# Fitting a minibinder to a viral macro domain

A phenylalanine on an exposed strand marks the middle of this site on a macro domain-containing protein from Megamimivirinae. Isoleucines and leucines lie beside it, with lysines and an arginine around the rim.

Target sequence: MKRHTIIFFDLNQNKIKEYQSVLSNIKCNINLIFIHSDFEKLLEKNLFHAIVSPANSFLSMTGGIDSVYAECFPGVEDKLRKVSNEKKYAISDIEYKSTHYIVPVGKCIVSETGNKKCPYIIAAPTMKTPKDINYTNNIYLAMCSILNKIKTLDDAIIIGCPCLGTGIGGLSAKKSALQVKKALLEN

Starting minibinder: MDESDIDEYGLTRREFDEVVRRVNQASVEEAGALGKVHSIEEFDEIFDRNKARVVPEVKRESRA

Here is the predicted structure of the unmutated complex.
């Protein structure tokens, strides 16, 4: 495969249509695909090298698409926390979920999922704790971290990525897609 | 996949792995070039067409 592929997906047809509308005409060195589907149907296609988690910095996987990932990949939350503790990017100034080492927005970590159909997860926090991020550039920062991670790879891979920040984060799909576009054009 | 060396298409384990690799590569490039929002069913149709082409190619190459 000559270039990396990002498969954007969402259960909400309007969100993924907005992603396609904003992103389909950009010039970048990444193959972009847009699918109206749930994660589980795509997982069964055996396509993904990695899946993107739009995490929070404490790596709590109790809400949104992360709860689906936690069900599909038992134990992955604990694996991600172990990786965070090894990386030691930051210590939180608040206690949340009894976690000392966090992954700040703009950094990402990678862990194994234990599932051969999608062997890796990329946790790229879009928020410190679950909250509205409508007035932030957090999607841009998260996408930049993902792109910087994958550009270090020798081989091209296929990555699944949900629409980012449009659930708990409160961004419209258009605002989210514009931040993704900026990251893709700059990296 | 079952530990038999032959699946429903008569593929060895090695042939199966190569078929998957080629089908995935061809199908994601085709889907990306179309640039539209796909349903899962439309995505499946792309993969089925590429599988129909790739399976006989891999068998011929592997068994030459």
């Amino acid at each position: 495969m000559k270039r990396h592929t990002i498969i954007f997906f969402d259960l909400n047809q309007n969100k993924i249509k907005e992603y396609q509308s904003v992103l389909s005409n950009i010039k970048c060195n990444i193959n972009l695909i847009f699918i109206h589907s749930d994660f589980e149907k795509l997982l069964e296609k055996n396509l993904f090298h990695a899946i993107v988690s739009p995490a929070n910095s404490f790596l709590s996987m109790t809400g949104g698409i992360d709860s689906v990932y936690a069900e599909c990949f038992p134990g992955v939350e604990d694996k991600l926390r172990k990786v965070s503790n090894e990386k030691k990017y930051a210590i939180s100034d608040i206690e949340y979920k009894s976690t000392h080492y966090i992954v700040p927005v703009g950094k990402c970590i990678v862990s194994e999922t234990g599932n051969k159909k999608c062997p890796y997860i990329i946790a790229a926090p879009t928020m410190k704790t679950p909250k509205d991020i409508n007035y932030t550039n957090n999607i841009y920062l998260a996408m930049c971290s993902i792109l910087n991670k994958i550009k270090t790879l020798d081989d091209a891979i296929i990555i699944g990525c949900p629409c980012l920040g449009t659930g708990i984060g409160g961004l419209s799909a258009k605002k989210s897609a514009l931040q993704v576009k900026k990251a893709l054009l700059e990296n | 996949m079952d530990e038999s060396d032959i699946d429903e298409y008569g593929l060895t384990r090695r042939e199966f792995d190569e078929v998957v690799r080629r089908v995935n590569q061809a199908s994601v490039e085709e889907a990306g070039a179309l640039g539209k929002v796909h349903s899962i069913e439309e995505f499946d149709e792309i993969f089925d067409r590429n599988k129909a082409r790739v399976v006989p190619e891999v068998k011929r190459e592997s068994r030459a």

The binder meets the site with its second helix, its third helix and the loop between them. All structures and binding changes here are computed, with none measured in a lab.

Each variant is made from the running best, initially the starting design, and compared with it. Residues belong to the binder unless marked as the target's.

## 1. E29H, A31L, G32Q, F47W

Would E29H, A31L, G32Q and F47W make predicted binding worse or better?

Result: Far worse. On helix 2, H29 loses the salt bridge to target R3, while L31 still rests on target I33. Q32 puts a side chain against target N31, and V28 loses its backbone hydrogen bond to that residue. On helix 3, W47 gives up packing against target L47. No single mutation can be blamed.

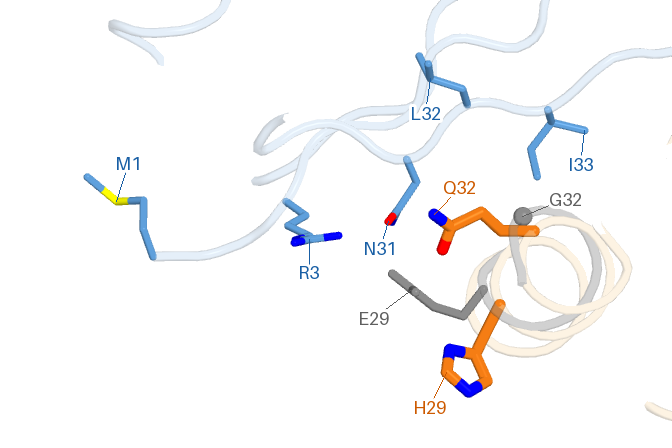
G32Q and E29H near target R3, N31 and I33, with old side chains gray, new ones orange and target residues blue. Each close-up shows one of several predicted models, with close polar atoms joined by dashes; the discussion ignores those that don't recur across predictions.

## 2. V28S

Is V28S predicted to improve binding, or is it a liability?

Result: It's a severe liability. V28, on helix 2, nestles against target I33 and I158, and with serine the binder has no reliable placement. A small polar side chain probably covers these hydrophobic residues poorly.

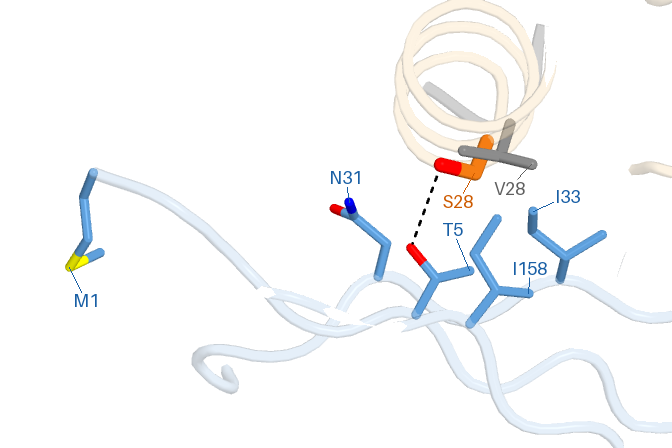
V28S with target T5, N31, I33 and I158.

## 3. F43S

By your best estimate, does F43S strengthen, weaken or preserve binding?

Result: Roughly preserves it, by this prediction. F43, on helix 3, lies against target I35, L42 and L47, whereas serine hydrogen-bonds to target K45. F47 also takes over from I40 in packing against that lysine. These contacts may offset the missing ring. The mutation is not kept.

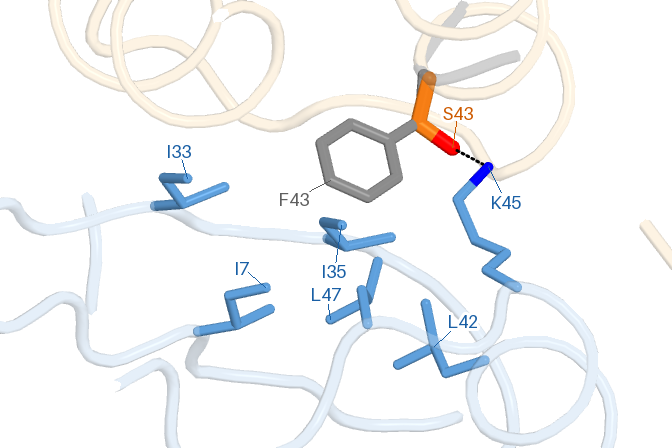
F43S with target I35, L42, K45 and L47.

## 4. A31N, K36A, I40L, D44N

Do A31N, K36A, I40L and D44N leave predicted binding unchanged?

Result: No, it goes down sharply. In the running best, A31 touches target I33, K36 is marginal, I40 sits among target S37, K41, L42 and K45, and D44 pairs with target K45. The variant cannot be placed with confidence. Polar N31 or the differently branched L40 could fit poorly, but neither is tested alone.

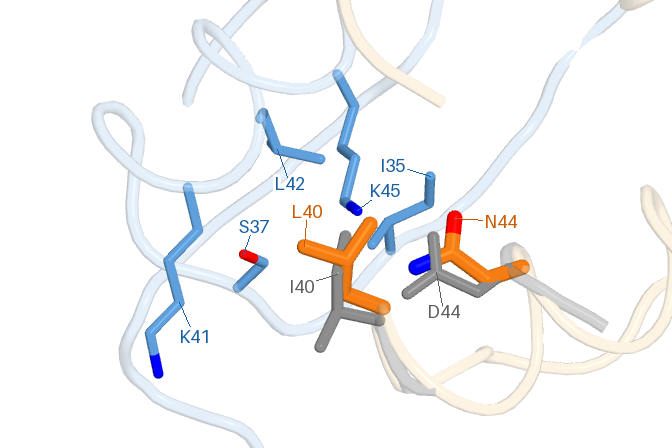
I40L and D44N with target S37, K41, L42 and K45.

## 5. N24S

Would you classify predicted binding with N24S as increased, decreased or unchanged?

Result: Essentially unchanged. At this helix 2 position, the shorter serine keeps contact with target L47 but loses the hydrogen bond to the backbone of target N46. That bond appears dispensable. The running best retains N24.

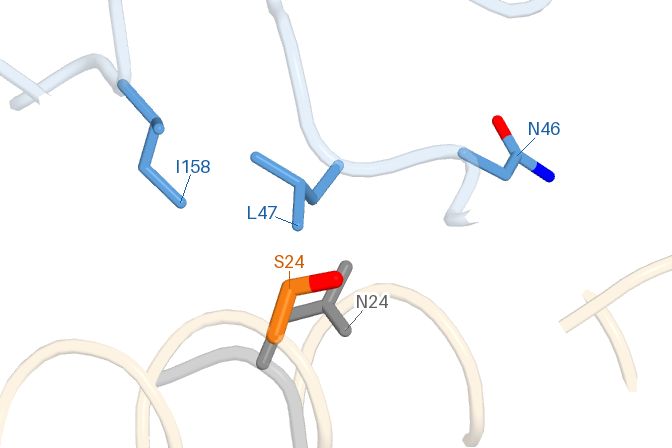
N24S with target N46, L47 and I158.

## 6. V28H, K36I, V37L, F43M

How does modelled binding shift, if at all, with V28H, K36I, V37L and F43M?

Result: It shifts far downward. H28 keeps the valine's contacts, but the loop seems to slip by a residue. I36 takes the place of V37 against target I16 and K17, and L37 pairs with the backbone of target F34 and H36, originally the role of H38. M43 touches target I33 instead of the ring's partners, and N24 loses its contacts. Which mutation drives this rearrangement is unclear.

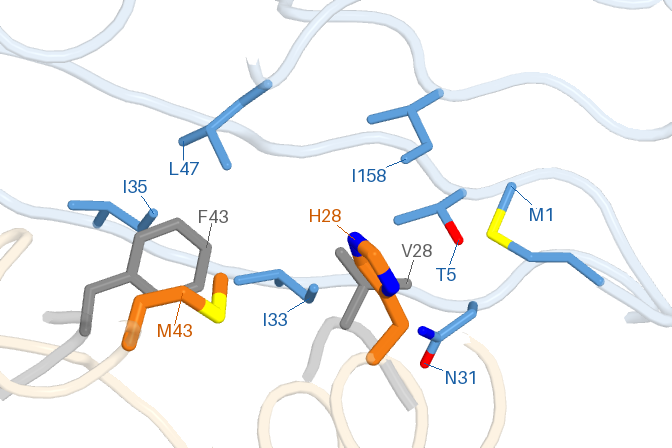
V28H and F43M with target N31, I33, I35 and I158.

## 7. Q25F

Would Q25F make this binder worse or better at binding, as predicted?

Result: Better. On helix 2, glutamine touches target M1, while phenylalanine settles against target K2, A156 and I158. The ring plausibly extends the hydrophobic contact next to V28. F43 also trades target L47 for target I7 and I33. This variant becomes the running best.

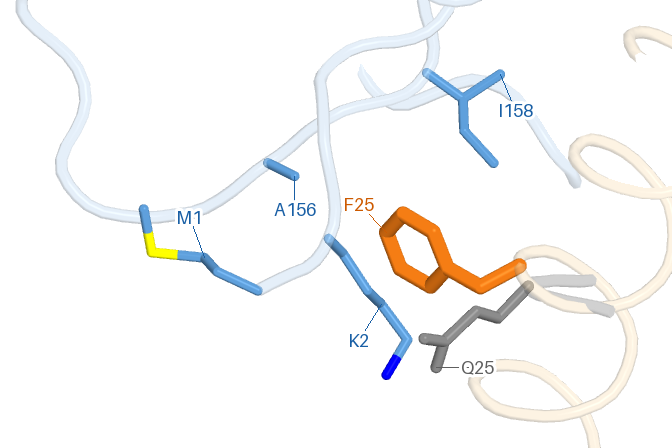
Q25F with target M1, K2, A156 and I158.

## 8. E3L, G32K, V37E, F43L

Are E3L, G32K, V37E and F43L expected to improve binding, or are they a liability?

Result: Together they're a major liability. L3, on helix 1, drops a salt bridge to target K116. E37 brings charge into the loop, leaving target I16 and Q20 while touching target K17 and F34. Of the ring's partners, L43 retains only target I35. K32 bonds to the backbone of target S24 and presses on target N31, perhaps displacing V28, which loses its backbone bond and its contact with target I33.

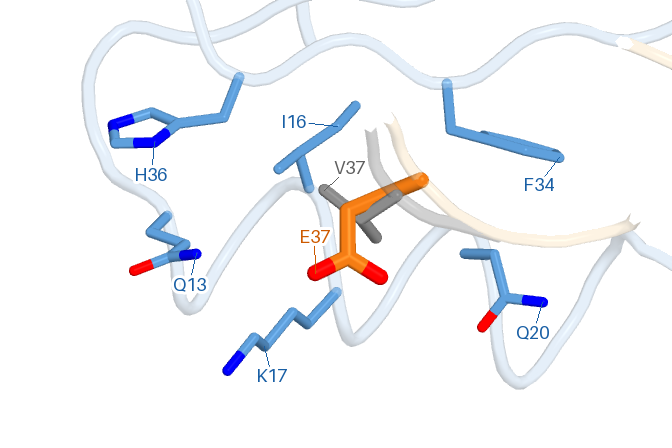
V37E with target I16, K17, Q20 and F34.

## 9. V20G, F25Y, V28I, I40A

Would you estimate that V20G, F25Y, V28I and I40A strengthen, weaken or preserve binding?

Result: They weaken it, by this prediction. Y25 lies against target M1, away from the phenylalanine's patch, and A40 lacks the isoleucine's packing against target K41, L42 and K45. Either loss could matter. I28 keeps the valine's contacts, and V20 has little contact to lose.

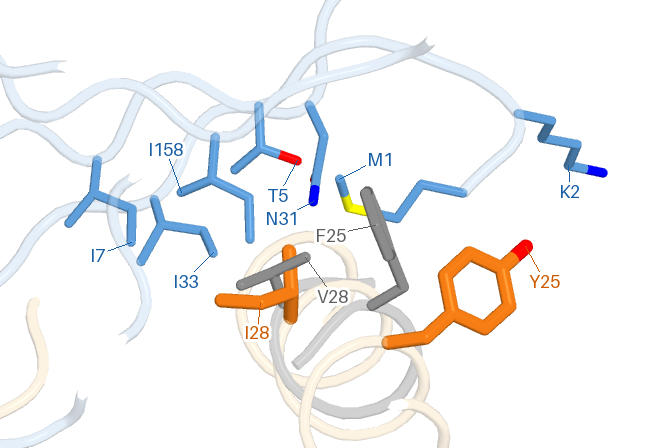
V28I and F25Y with target M1, K2, I33 and I158.

## 10. R21K, F25T, K36R, F47N

Is computed binding unchanged by R21K, F25T, K36R and F47N?

Result: No, it falls steeply, and the binder's placement becomes uncertain. R21K, near target K2, and K36R, in the loop, conserve charge. The other mutations replace the rings that cover target A156, I158 and L47 with small polar groups, a likelier though unproven cause.

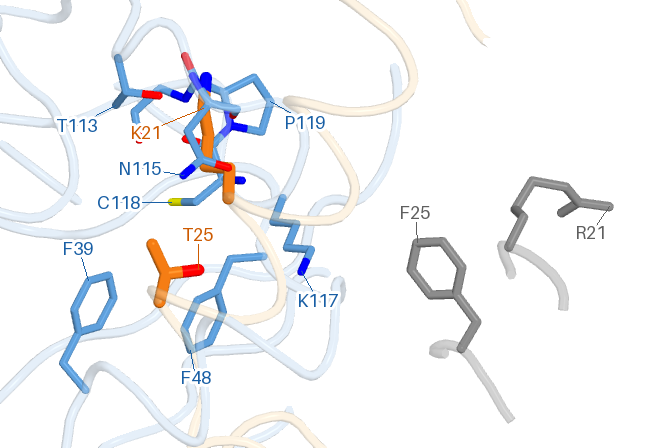
F25T and R21K, with the variant overlaid on the earlier design's pose and target F39, F48, K117 and Y120 drawn.

## 11. V20I, E29D, F43E, D44K

Is predicted binding increased, decreased or unchanged with V20I, E29D, F43E and D44K?

Result: Decreased. The shorter D29 loses the salt bridge to target R3, and the charge reversal at 44 removes the one to target K45. E43 puts an acid against hydrophobic target I35, while position 20 stays peripheral. Poorer charge matching is a reasonable explanation for the set.

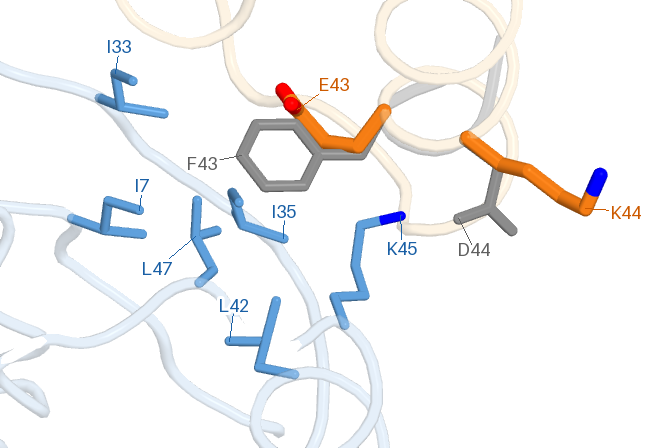
F43E and D44K with target I33, I35, L42 and K45.

## 12. V37T

Can you tell how predicted binding shifts, if at all, with V37T?

Result: It doesn't shift appreciably. Threonine keeps the loop against target K17, though packing with target I16 and Q20 fades. Its valine-like shape may be enough here. V37 stays in the running best.

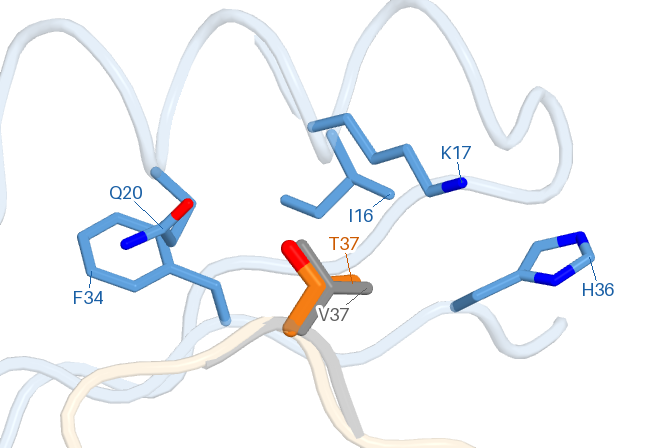
V37T with target I16, K17 and Q20.

## 13. F25R, K36G, H38L, D44N

Would F25R, K36G, H38L and D44N make modelled binding worse or better?

Result: Neither. L38 preserves the backbone pairing with target F34 and H36, N44 replaces the salt bridge to target K45 with a hydrogen bond, and position 36 remains marginal. R25 loses the ring's packing, which might be expected to hurt. New contacts from V37, F43 and F47 may compensate, but the structure does not settle this. The set is not carried forward.

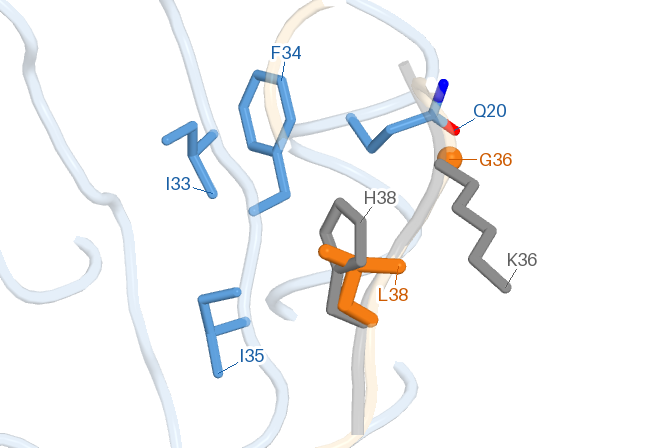
H38L and K36G with target Q20, F34 and I35.

## 14. H38F

Does H38F improve predicted binding, or is it a liability?

Result: Neither; it's neutral. Contact with target I35 is lost, but the loop still hydrogen-bonds to target F34 and H36. These bonds join backbone to backbone, which probably explains why histidine, leucine and phenylalanine all serve. The running best is unchanged.

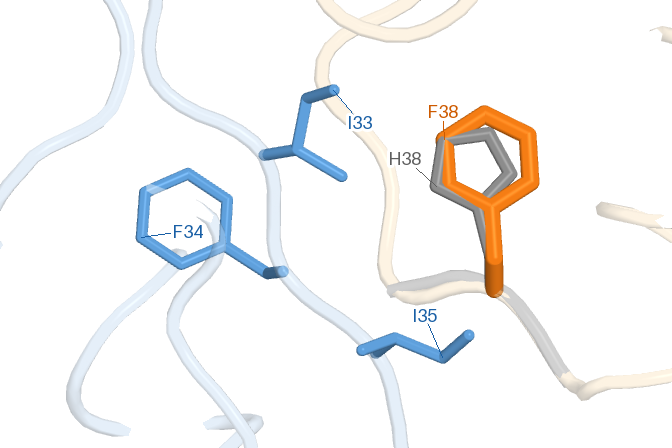
H38F with target I33, F34 and I35.

## 15. F25M, G32L, G35S, V37L

What is your estimate: do F25M, G32L, G35S and V37L strengthen, weaken or preserve binding?

Result: They weaken it, as computed. M25 leaves the ring's patch and only grazes target M1, and S35 loses the loop's backbone bonds to target Q20 and S24. L37 adds contacts, as does L32 against target N31 and I33. However, V28 loses its backbone bond and its packing with target T5 and I158, suggesting that bulk at 32 may prop the helix away.

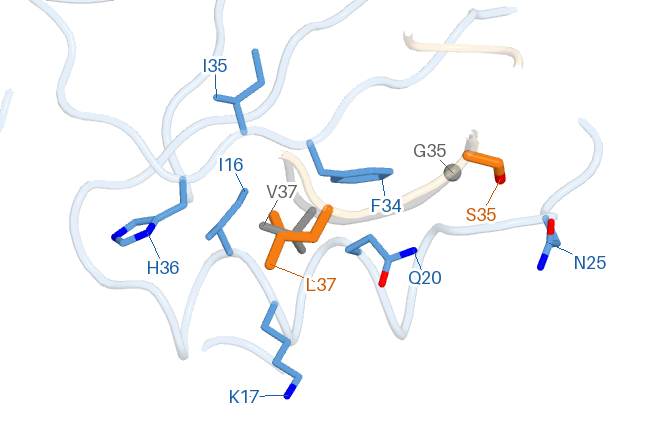
V37L and G35S with target I16, Q20, N25 and F34.

## 16. D44S

Does D44S leave predicted binding unchanged?

Result: Yes, about unchanged. Serine on helix 3 hydrogen-bonds to target K45 in place of the salt bridge. As with asparagine in variant 13, a neutral polar partner seems sufficient. D44 is retained.

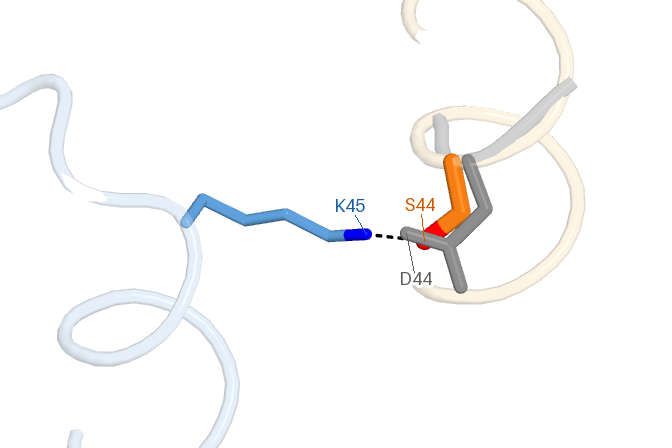
D44S with target K45.

## 17. R21D, K36G, H38F, F47Y

How would you classify predicted binding with R21D, K36G, H38F and F47Y: increased, decreased or unchanged?

Result: Increased. On helix 2, R21 holds a positive charge close to target K2, whereas D21 forms a salt bridge with it. G36 remains marginal, F38 keeps the backbone pairing, and Y47 still covers target L47. Turning repulsion into attraction is the most plausible gain, although R21D is not tested alone. All four mutations enter the running best.

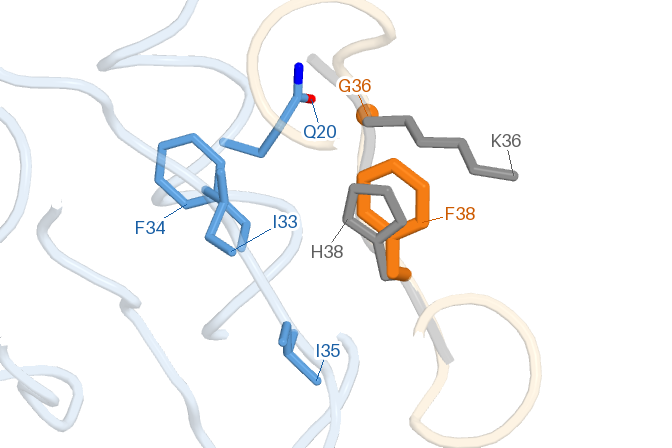
H38F and K36G with target Q20, F34 and I35.

## 18. G36D

Which way, if any, does computed binding shift with G36D?

Result: It doesn't shift noticeably. Like glycine, aspartate only brushes target Q20 and F34, so this loop side chain probably contributes little. G35 regains its backbone bond to target Q20, while V37 loses contact with target F34. The mutation is not kept.

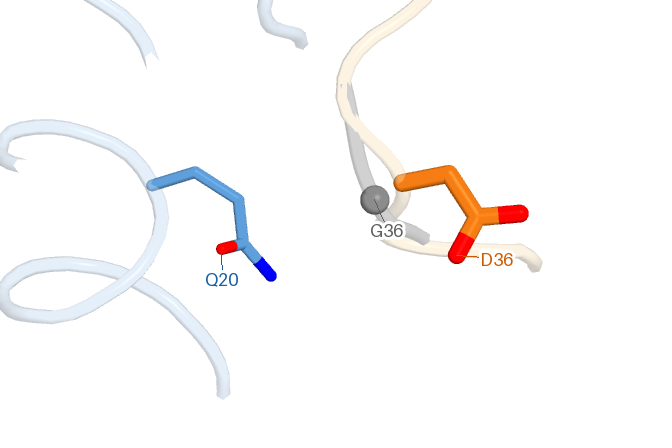
G36D with target Q20.

## What this target wants from a binder

The overall best is variant 17, carrying R21D, Q25F, K36G, H38F and F47Y. It is predicted to bind better than the start, with a confidently modelled interface.

Final sequence: MDESDIDEYGLTRREFDEVVDRVNFASVEEAGALGGVFSIEEFDEIYDRNKARVVPEVKRESRA

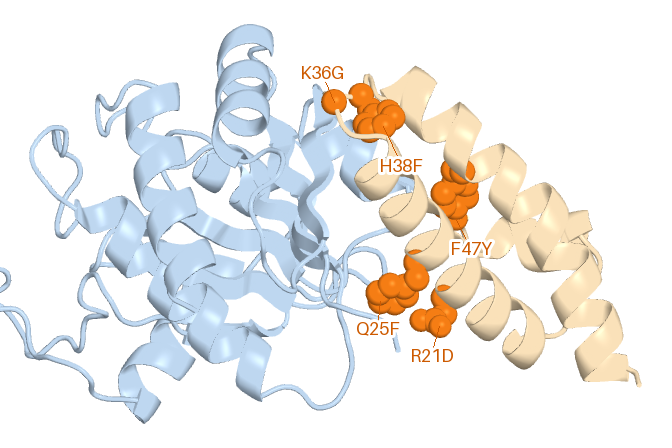
The final complex, with the target pale blue, the binder pale orange and side chains that differ from the start as orange spheres.

On helix 2, the predictions favor hydrophobic cover: valine at 28 against target I33 and I158, and phenylalanine at 25 against target A156 and I158. Single mutations support both, although one combination absorbs the loss of F25. Acids facing the basic rim, D21 for target K2 and E29 for target R3, are supported only by combined mutations.

In the loop, they favor backbone pairing between position 38 and target F34 and H36, with latitude in the side chain. Valine or threonine suits position 37 beside target K17. Helix 3 contributes I40 against target L42 and K45, and phenylalanine or tyrosine at 47 against target L47, though neither position is tested alone. Positions 43 and 44 each tolerate a serine that hydrogen-bonds to target K45.

The clearest thing to avoid is serine at 28. More tentatively, the predictions disfavor an acid at 37 or 43, a lysine facing target K45, and bulk at 32. Every variant replacing G32 fares worse and loses the backbone bond from V28 to target N31, suggesting that glycine lets the helix sit close to the strand.